Substitutions in a minibinder against a TetR/AcrR family regulator

The target was the TetR/AcrR family transcriptional regulator C-terminal domain-containing protein from Rhizobium leguminosarum.

Target sequence: MDPLETLVHVAPILLSMLLGDKAISLNRAAAADESGELGATIAAAGRDSVFPLIEKMIGRGLETAALAAPPAGVAAEWFLSLLIGDLQIRRVNRTLPEPSDENIRARAAAAMSAFGKLCGA

Starting minibinder: ELERLFEFIRRKARRALREGERIRDEAEDFIDSSSDGGDDDDAIEILIRLLFMLIEYFFKLLEDDEIVDAVERLEEERRKNSKKKKKKK

Modelled complex:
């Protein structure tokens, strides 16, 4: 399967996990931890573990499509920024209720569409 | 009480991180050894497997009852302490 098509399938799964009540509650605890250790541990276990894989998938997908896009690391940042936006912050701050499955899928689809345009597709 | 709850959550999270790092490192070694052939199908399948392994690991972390309980107690204690500080002042 095409790496970029795989990201289309992964995006709603990843967003659903990040915006779920359990993940948001853990992030609130991390924000309250003045030592910073819990936040650093969550980042290491989460984003720092997942980001390199997403970067590799994007890099392979861009090479296969012969797209004149930014370096894979920059493209991976764009992917995550478009997908997540400020939704985690709004969930943590209690200004956004848990989104429905339909809201998740719609957000992910819109993010992937925008990501494709940014990479010249 | 708050500091004890934070330390408990930190310990559980560090333990989970070490397991996640082991999974990530094993996966990266597999990718490096497999990618020399340049076959897109093989690379794609490996990346999909690795991504789902990490996603499953995060679900296991988030479903740990002791972590969930500690986080809930932490939030409750912070609310109690905020109200007590306002009343005492």
């Amino acid at each position: 399967m095409d790496p970029l098509e795989t990201l289309v399938h992964v995006a709603p799964i990843l967003l659903s996990m990040l915006l779920g009540d359990k993940a948001i509650s853990l992030n609130r605890a991390a924000a309250a931890d003045e030592s910073g250790e819990l936040g650093a541990t969550i980042a290491a276990a989460g984003r720092d573990s997942v980001f390199p894989l997403i970067e590799k998938m994007i890099g392979r997908g861009l090479e296969t499509a012969a797209l004149a896009a930014p370096p894979a690391g920059v493209a991976a940042e764009w992917f995550l920024s478009l997908l997540i936006g400020d939704l985690q912050i709004r969930r943590v701050n209690r200004t956004l209720p848990e989104p429905s499955d339909e809201n998740i899928r719609a957000r992910a689809a819109a993010a992937m569409s925008a990501f494709g345009k940014l990479c010249g597709a | 009480e708050l500091e004890r709850l934070f330390e408990f959550i930190r310990r559980k999270a560090r333990r989970a991180l070490r397991e996640g790092e082991r999974i990530r490192d094993e996966a990266e070694d597999f990718i490096d050894s497999s990618s020399d052939g340049g076959d897109d199908d093989d690379a794609i399948e490996i990346l999909i497997r690795l991504l789902f392994m990490l996603i499953e690991y995060f679900f296991k972390l988030l479903e740990d009852d002791e972590i969930v309980d500690a986080v809930e107690r932490l939030e409750e204690e912070r609310r109690k302490n905020s109200k007590k500080k306002k009343k005492k002042k």

Every structure and binding outcome described here was computed, not measured.

The first binder mutant, F6W/L54H/F58R, ranked far lower than the starting design and was dropped. On binder helix 2, L54 had rested against target S49, V50 and L53, and F58 against target M17, A45, G46 and V50, while F6 on helix 1 met target A32 and D33. The mutant could not be placed reliably. Polar or charged groups probably suited that largely nonpolar surface poorly, though no substitution could be blamed individually.

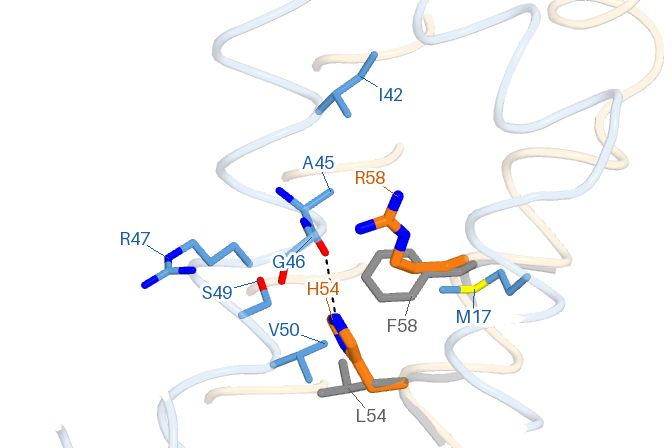
Binder F58R and L54H near target M17, A45, G46 and V50, with old side chains gray, new ones orange and target residues blue. Throughout, dashed lines are the polar contacts of just the one model drawn; only those that persist from model to model count as bonds in the text.

R10I/A13I, on helix 1, increased predicted affinity and became the running best. Binder R10 had formed a salt bridge with target D33 and a hydrogen bond to S35; isoleucine gave these up, kept target L38 and added E37 and T41. Binder I13 reached target L26 as well as the T41 that alanine had touched. Fuller nonpolar packing apparently outweighed the lost polar bonds.

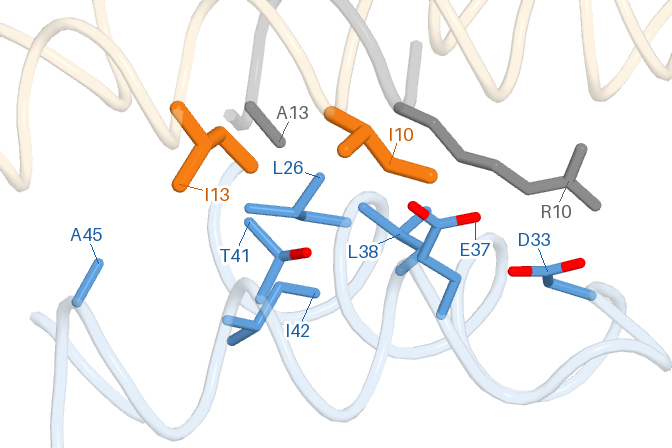
Binder R10I and A13I beside target L26, D33, E37, L38 and T41.

I10Q/F52Y underperformed the running best in silico. Binder Q10 touched the same target residues as isoleucine, but brought an amide against L38. On helix 2, Y52 kept target V10 and lost T6. Added polarity at either site may have been the cost.

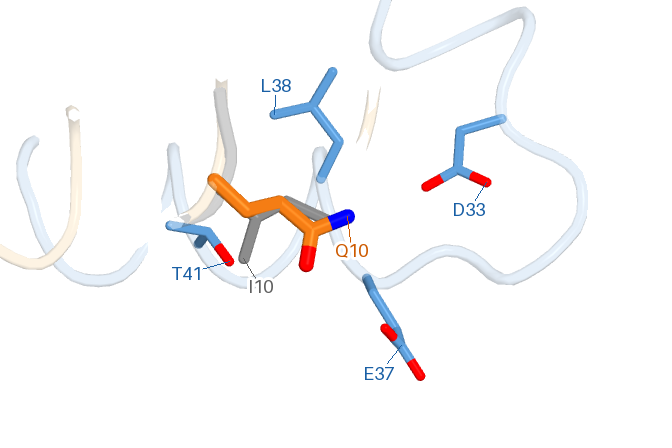
Binder I10Q with target D33, E37, L38 and T41.

R24V/L62M was expected to be a much weaker binder. Valine on helix 1 could not replace the hydrogen bond from binder R24 to target S49. On helix 2, M62 stayed against target K22 and A23 but exchanged M17 for L26. These modest shifts did not readily explain so large a drop.

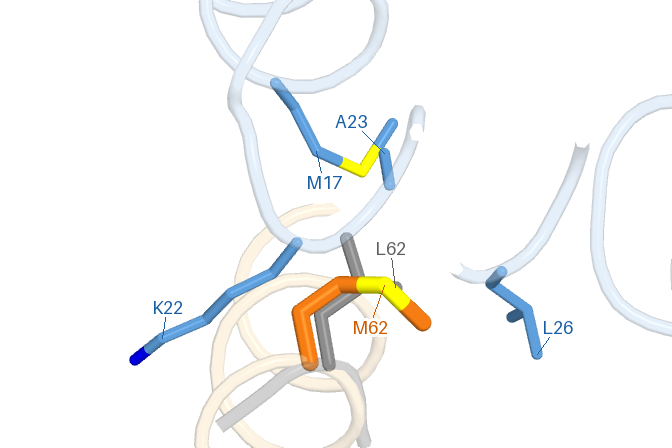
Binder L62M among target M17, K22, A23 and L26.

Predicted affinity decreased with L17E/L50I. Binder position 17 on helix 1 still met target A44 and A45, and position 50 on helix 2 still met target L53, so the contacts offered little explanation. A carboxylate beside alanines may have been costly to desolvate.

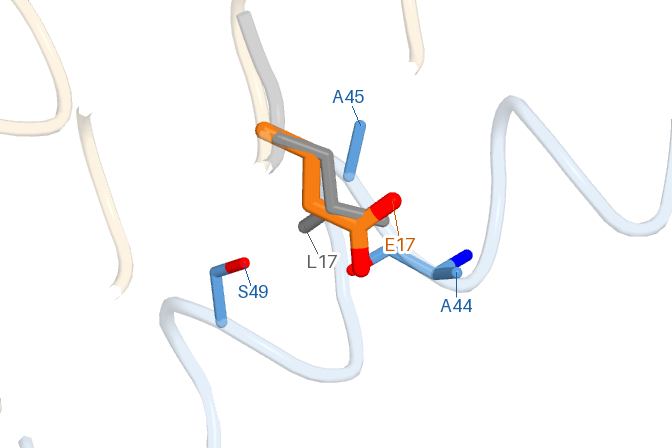
Binder L17E near target A44, A45 and S49.

L51M/L74P ranked far below the running best. Binder L51 on helix 2 had nestled among target V10, L53 and M57, and L74 on helix 3 had touched target A29. No dependable complex emerged. Proline plausibly disrupted helix 3, although the methionine could have contributed.

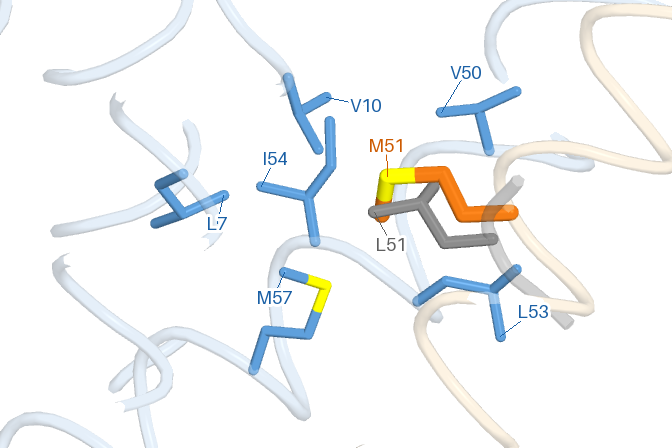
Binder L51M among target V10, L53, I54 and M57.

E1S/L17H outperformed the running best in silico and replaced it. The binder's first residue made no lasting contact in either form, and H17 kept target A45 while losing A44. Elsewhere, a backbone hydrogen bond appeared between binder I31 and target R60. That may have helped, but the local contacts did not account for the gain.

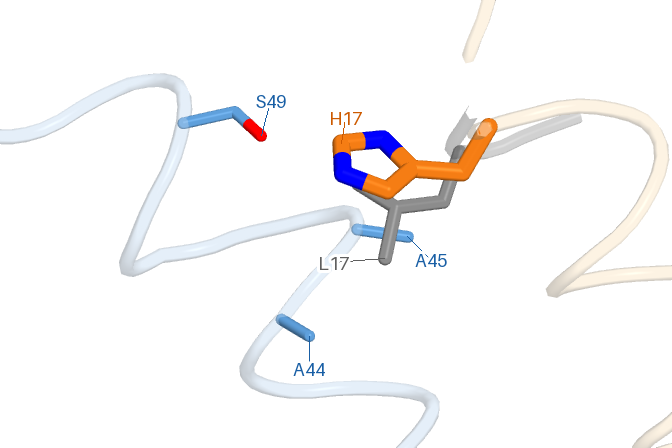
Binder L17H near target A44, A45 and S49.

L62Y/E63Q, on helix 2, lowered predicted affinity. Binder L62 had leaned on target K22, and E63 had formed a salt bridge with the same lysine. Tyrosine traded K22 for target L26, and the neutral glutamine only grazed K22. A looser hold on this lysine was a likely cause, and the bond from binder I31 to target R60 also disappeared.

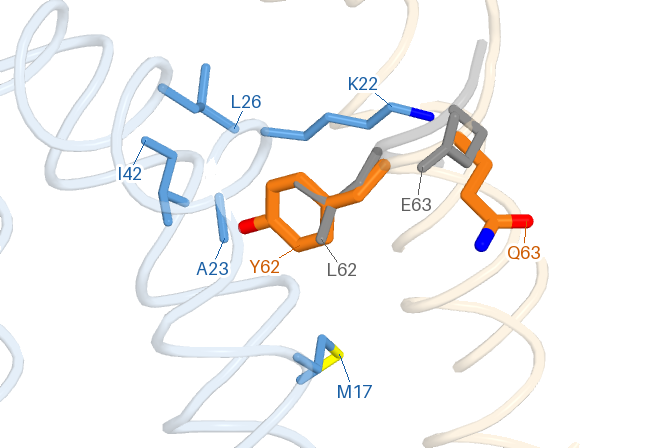
Binder L62Y and E63Q with target M17, K22, A23 and L26.

R24Q/F59Q/N81E ranked higher and was carried forward. Binder R24 had by now no stable partner, whereas Q24 hydrogen-bonded to the backbone of target S49. Binder H17 also bonded to S49 and regained target A44. Q59 on helix 2 retained target M17, and position 81 on helix 3 stayed out of contact. The bonds around S49 may have supplied the gain, which came despite binder E63 losing its salt bridge to target K22.

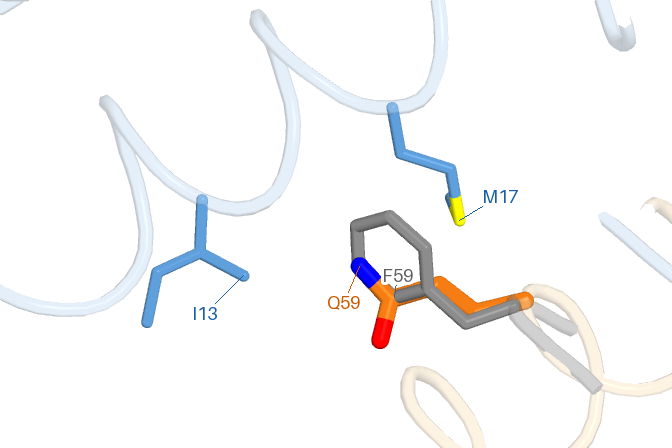
Binder F59Q beside target I13 and M17.

With I13P/L47T, predicted affinity decreased sharply. Binder I13 had contacted target L26 and T41, and L47 on helix 2 had lain against target L53, K56 and M57. The mutant had no trustworthy binding position. Proline could have distorted helix 1, while threonine offered less nonpolar surface than leucine.

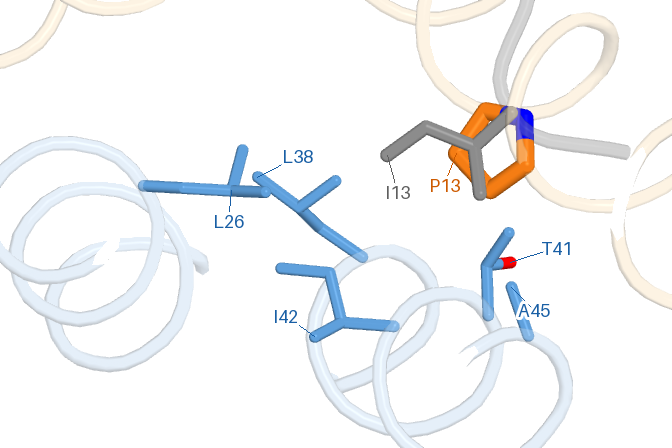
Binder I13P near target L26, L38, T41 and I42.

I13N/R14Q/D40N also ranked far lower. It made the binder side chain facing target L26 polar and removed the charges behind the salt bridges from binder R14 (helix 1) to target E37 and from binder D40 (helix 2) to target R60. Without a reliable model of the complex, these losses could not be weighed separately.

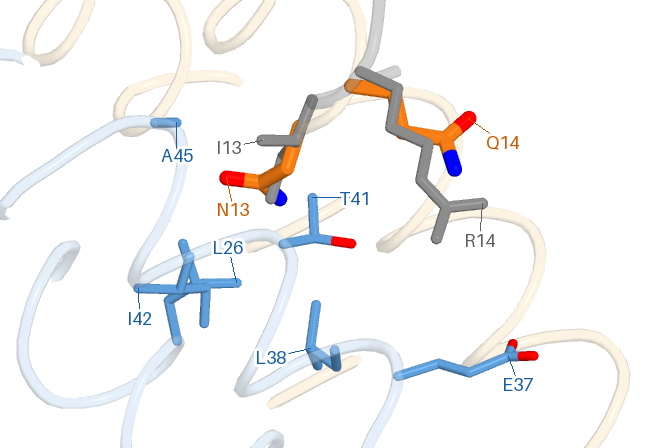
Binder I13N and R14Q with target L26, E37, L38 and T41.

I10H/D40W underperformed by a wide margin in silico. Binder I10 had fitted against target E37, L38 and T41, and D40 had paired with target R60. The mutant's placement was uncertain, so a poorly fitting histidine and an oversized tryptophan both remained possible causes.

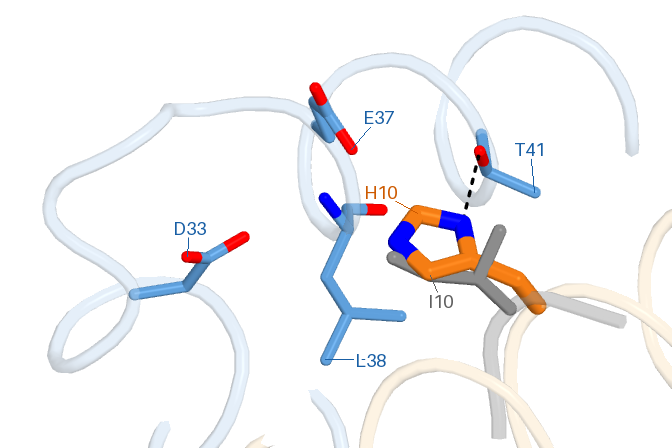
Binder I10H beside target D33, E37, L38 and T41.

I13R/D40Y/A43Q was likewise expected to bind far more weakly. Binder A43 on helix 2 had only brushed target R60, the salt-bridge partner of D40, and no convincing complex was obtained. Arginine seemed ill suited to the nonpolar site by target L26. Each mutant replacing binder I13 had fallen steeply, though always with other substitutions present.

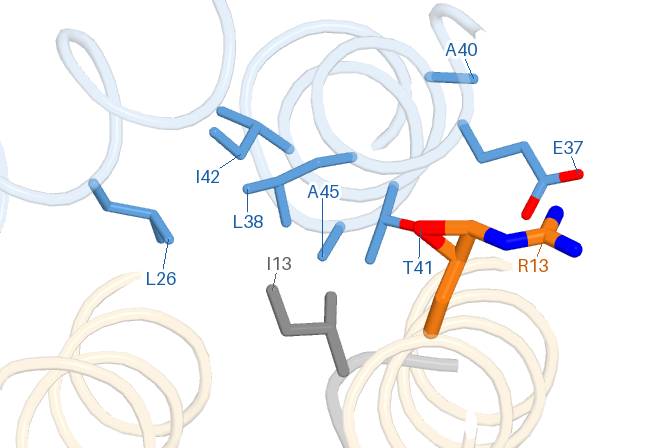
Binder I13R among target L26, L38, T41 and I42.

R14Y/I48Y ranked below the running best. Binder Y14 forfeited the salt bridge to target E37 and scarcely reached T41. On helix 2, Y48 kept target M1 and T6 and added V10, but its neighbors L47 and L51 lost target L53 and M57, respectively. The missing charge or crowding by the ring may have outweighed the added contacts.

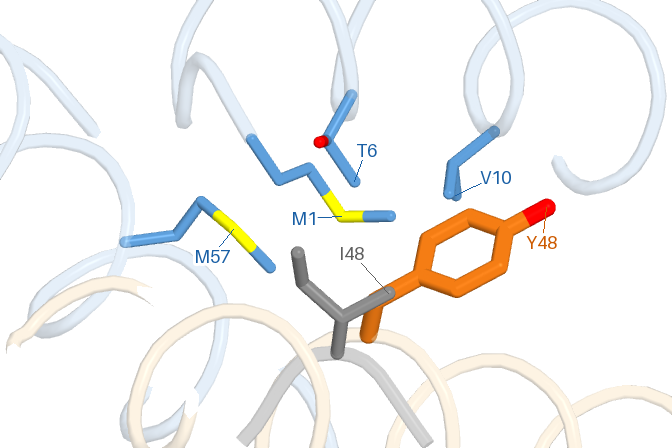
Binder I48Y with target M1, T6, V10 and M57.

Predicted affinity increased with D40E/F58L/E63N, all on helix 2, making this the running best. Binder L58 kept target M17 and G46 but released A45, and N63 added a hydrogen bond to target K22. Binder E40 lost the salt bridge to target R60 and sat near the like-charged target E63, which looked unfavorable. The new bond, or fresh packing of binder E28, I44 and I48 against target K56, R60 and M57, may have compensated.

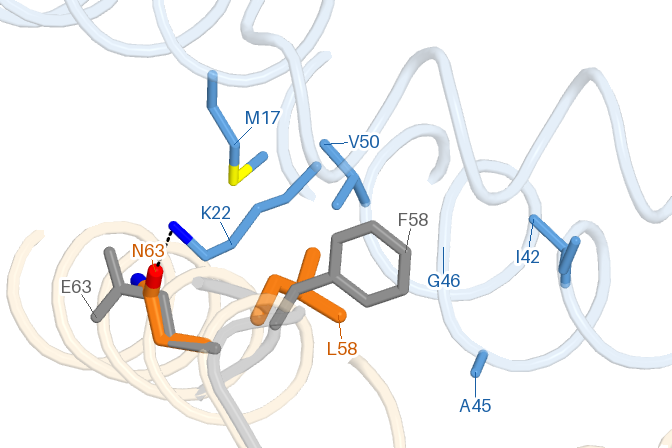
Binder F58L and E63N near target M17, K22, A45 and G46.

F6K/E7R/L54T ranked about level with the running best and was not kept. Binder K6 gave up target L38 for a salt bridge to D33 and a hydrogen bond to S35, and binder position 7, previously unengaged, paired with target E37. Binder T54 lost target V50. Better charge pairing may have been offset by poorer nonpolar packing.

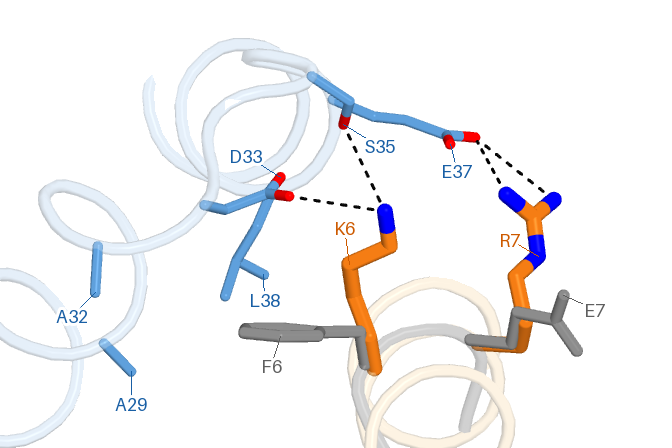
Binder F6K and E7R beside target D33, S35, E37 and L38.

The best design overall carried E1S/R10I/A13I/L17H/R24Q/D40E/F58L/F59Q/E63N/N81E. It ranked far higher than the start, and its interface was predicted with confidence.

Final sequence: SLERLFEFIIRKIRRAHREGERIQDEAEDFIDSSSDGGDEDDAIEILIRLLFMLIEYLQKLLNDDEIVDAVERLEEERRKESKKKKKKK

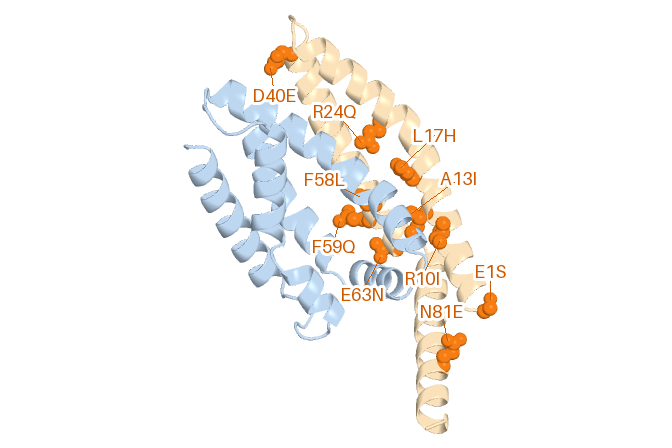
The final complex, with the target pale blue, the binder pale orange and side chains that differ from the start as orange spheres.

Taken together, the predictions favored a nonpolar binding face with well-placed polar partners, although substitutions always came in groups and single-position preferences remained inferences. On binder helix 1, they favored isoleucines at 10 and 13 against target L26, L38 and T41. On helix 2, aliphatic L47, I48, L51, L54, L58 and L62 covered the target surface around V10, M17, V50, L53 and M57, with no need for an aromatic ring at binder 58 or 59. Around this face, the favored design placed hydrogen-bonding side chains at 17 and 24 for target S49, another at 63 for target K22, and a positive charge at 14 for target E37. The salt bridge from binder 40 to target R60 was dispensable.

The predictions argued against prolines within the binder's helices, polar or charged replacements for I10 and I13, charges at 17 or 58, and larger replacements for I48 or L62. New salt bridges gained at the expense of nonpolar packing brought no clear predicted benefit.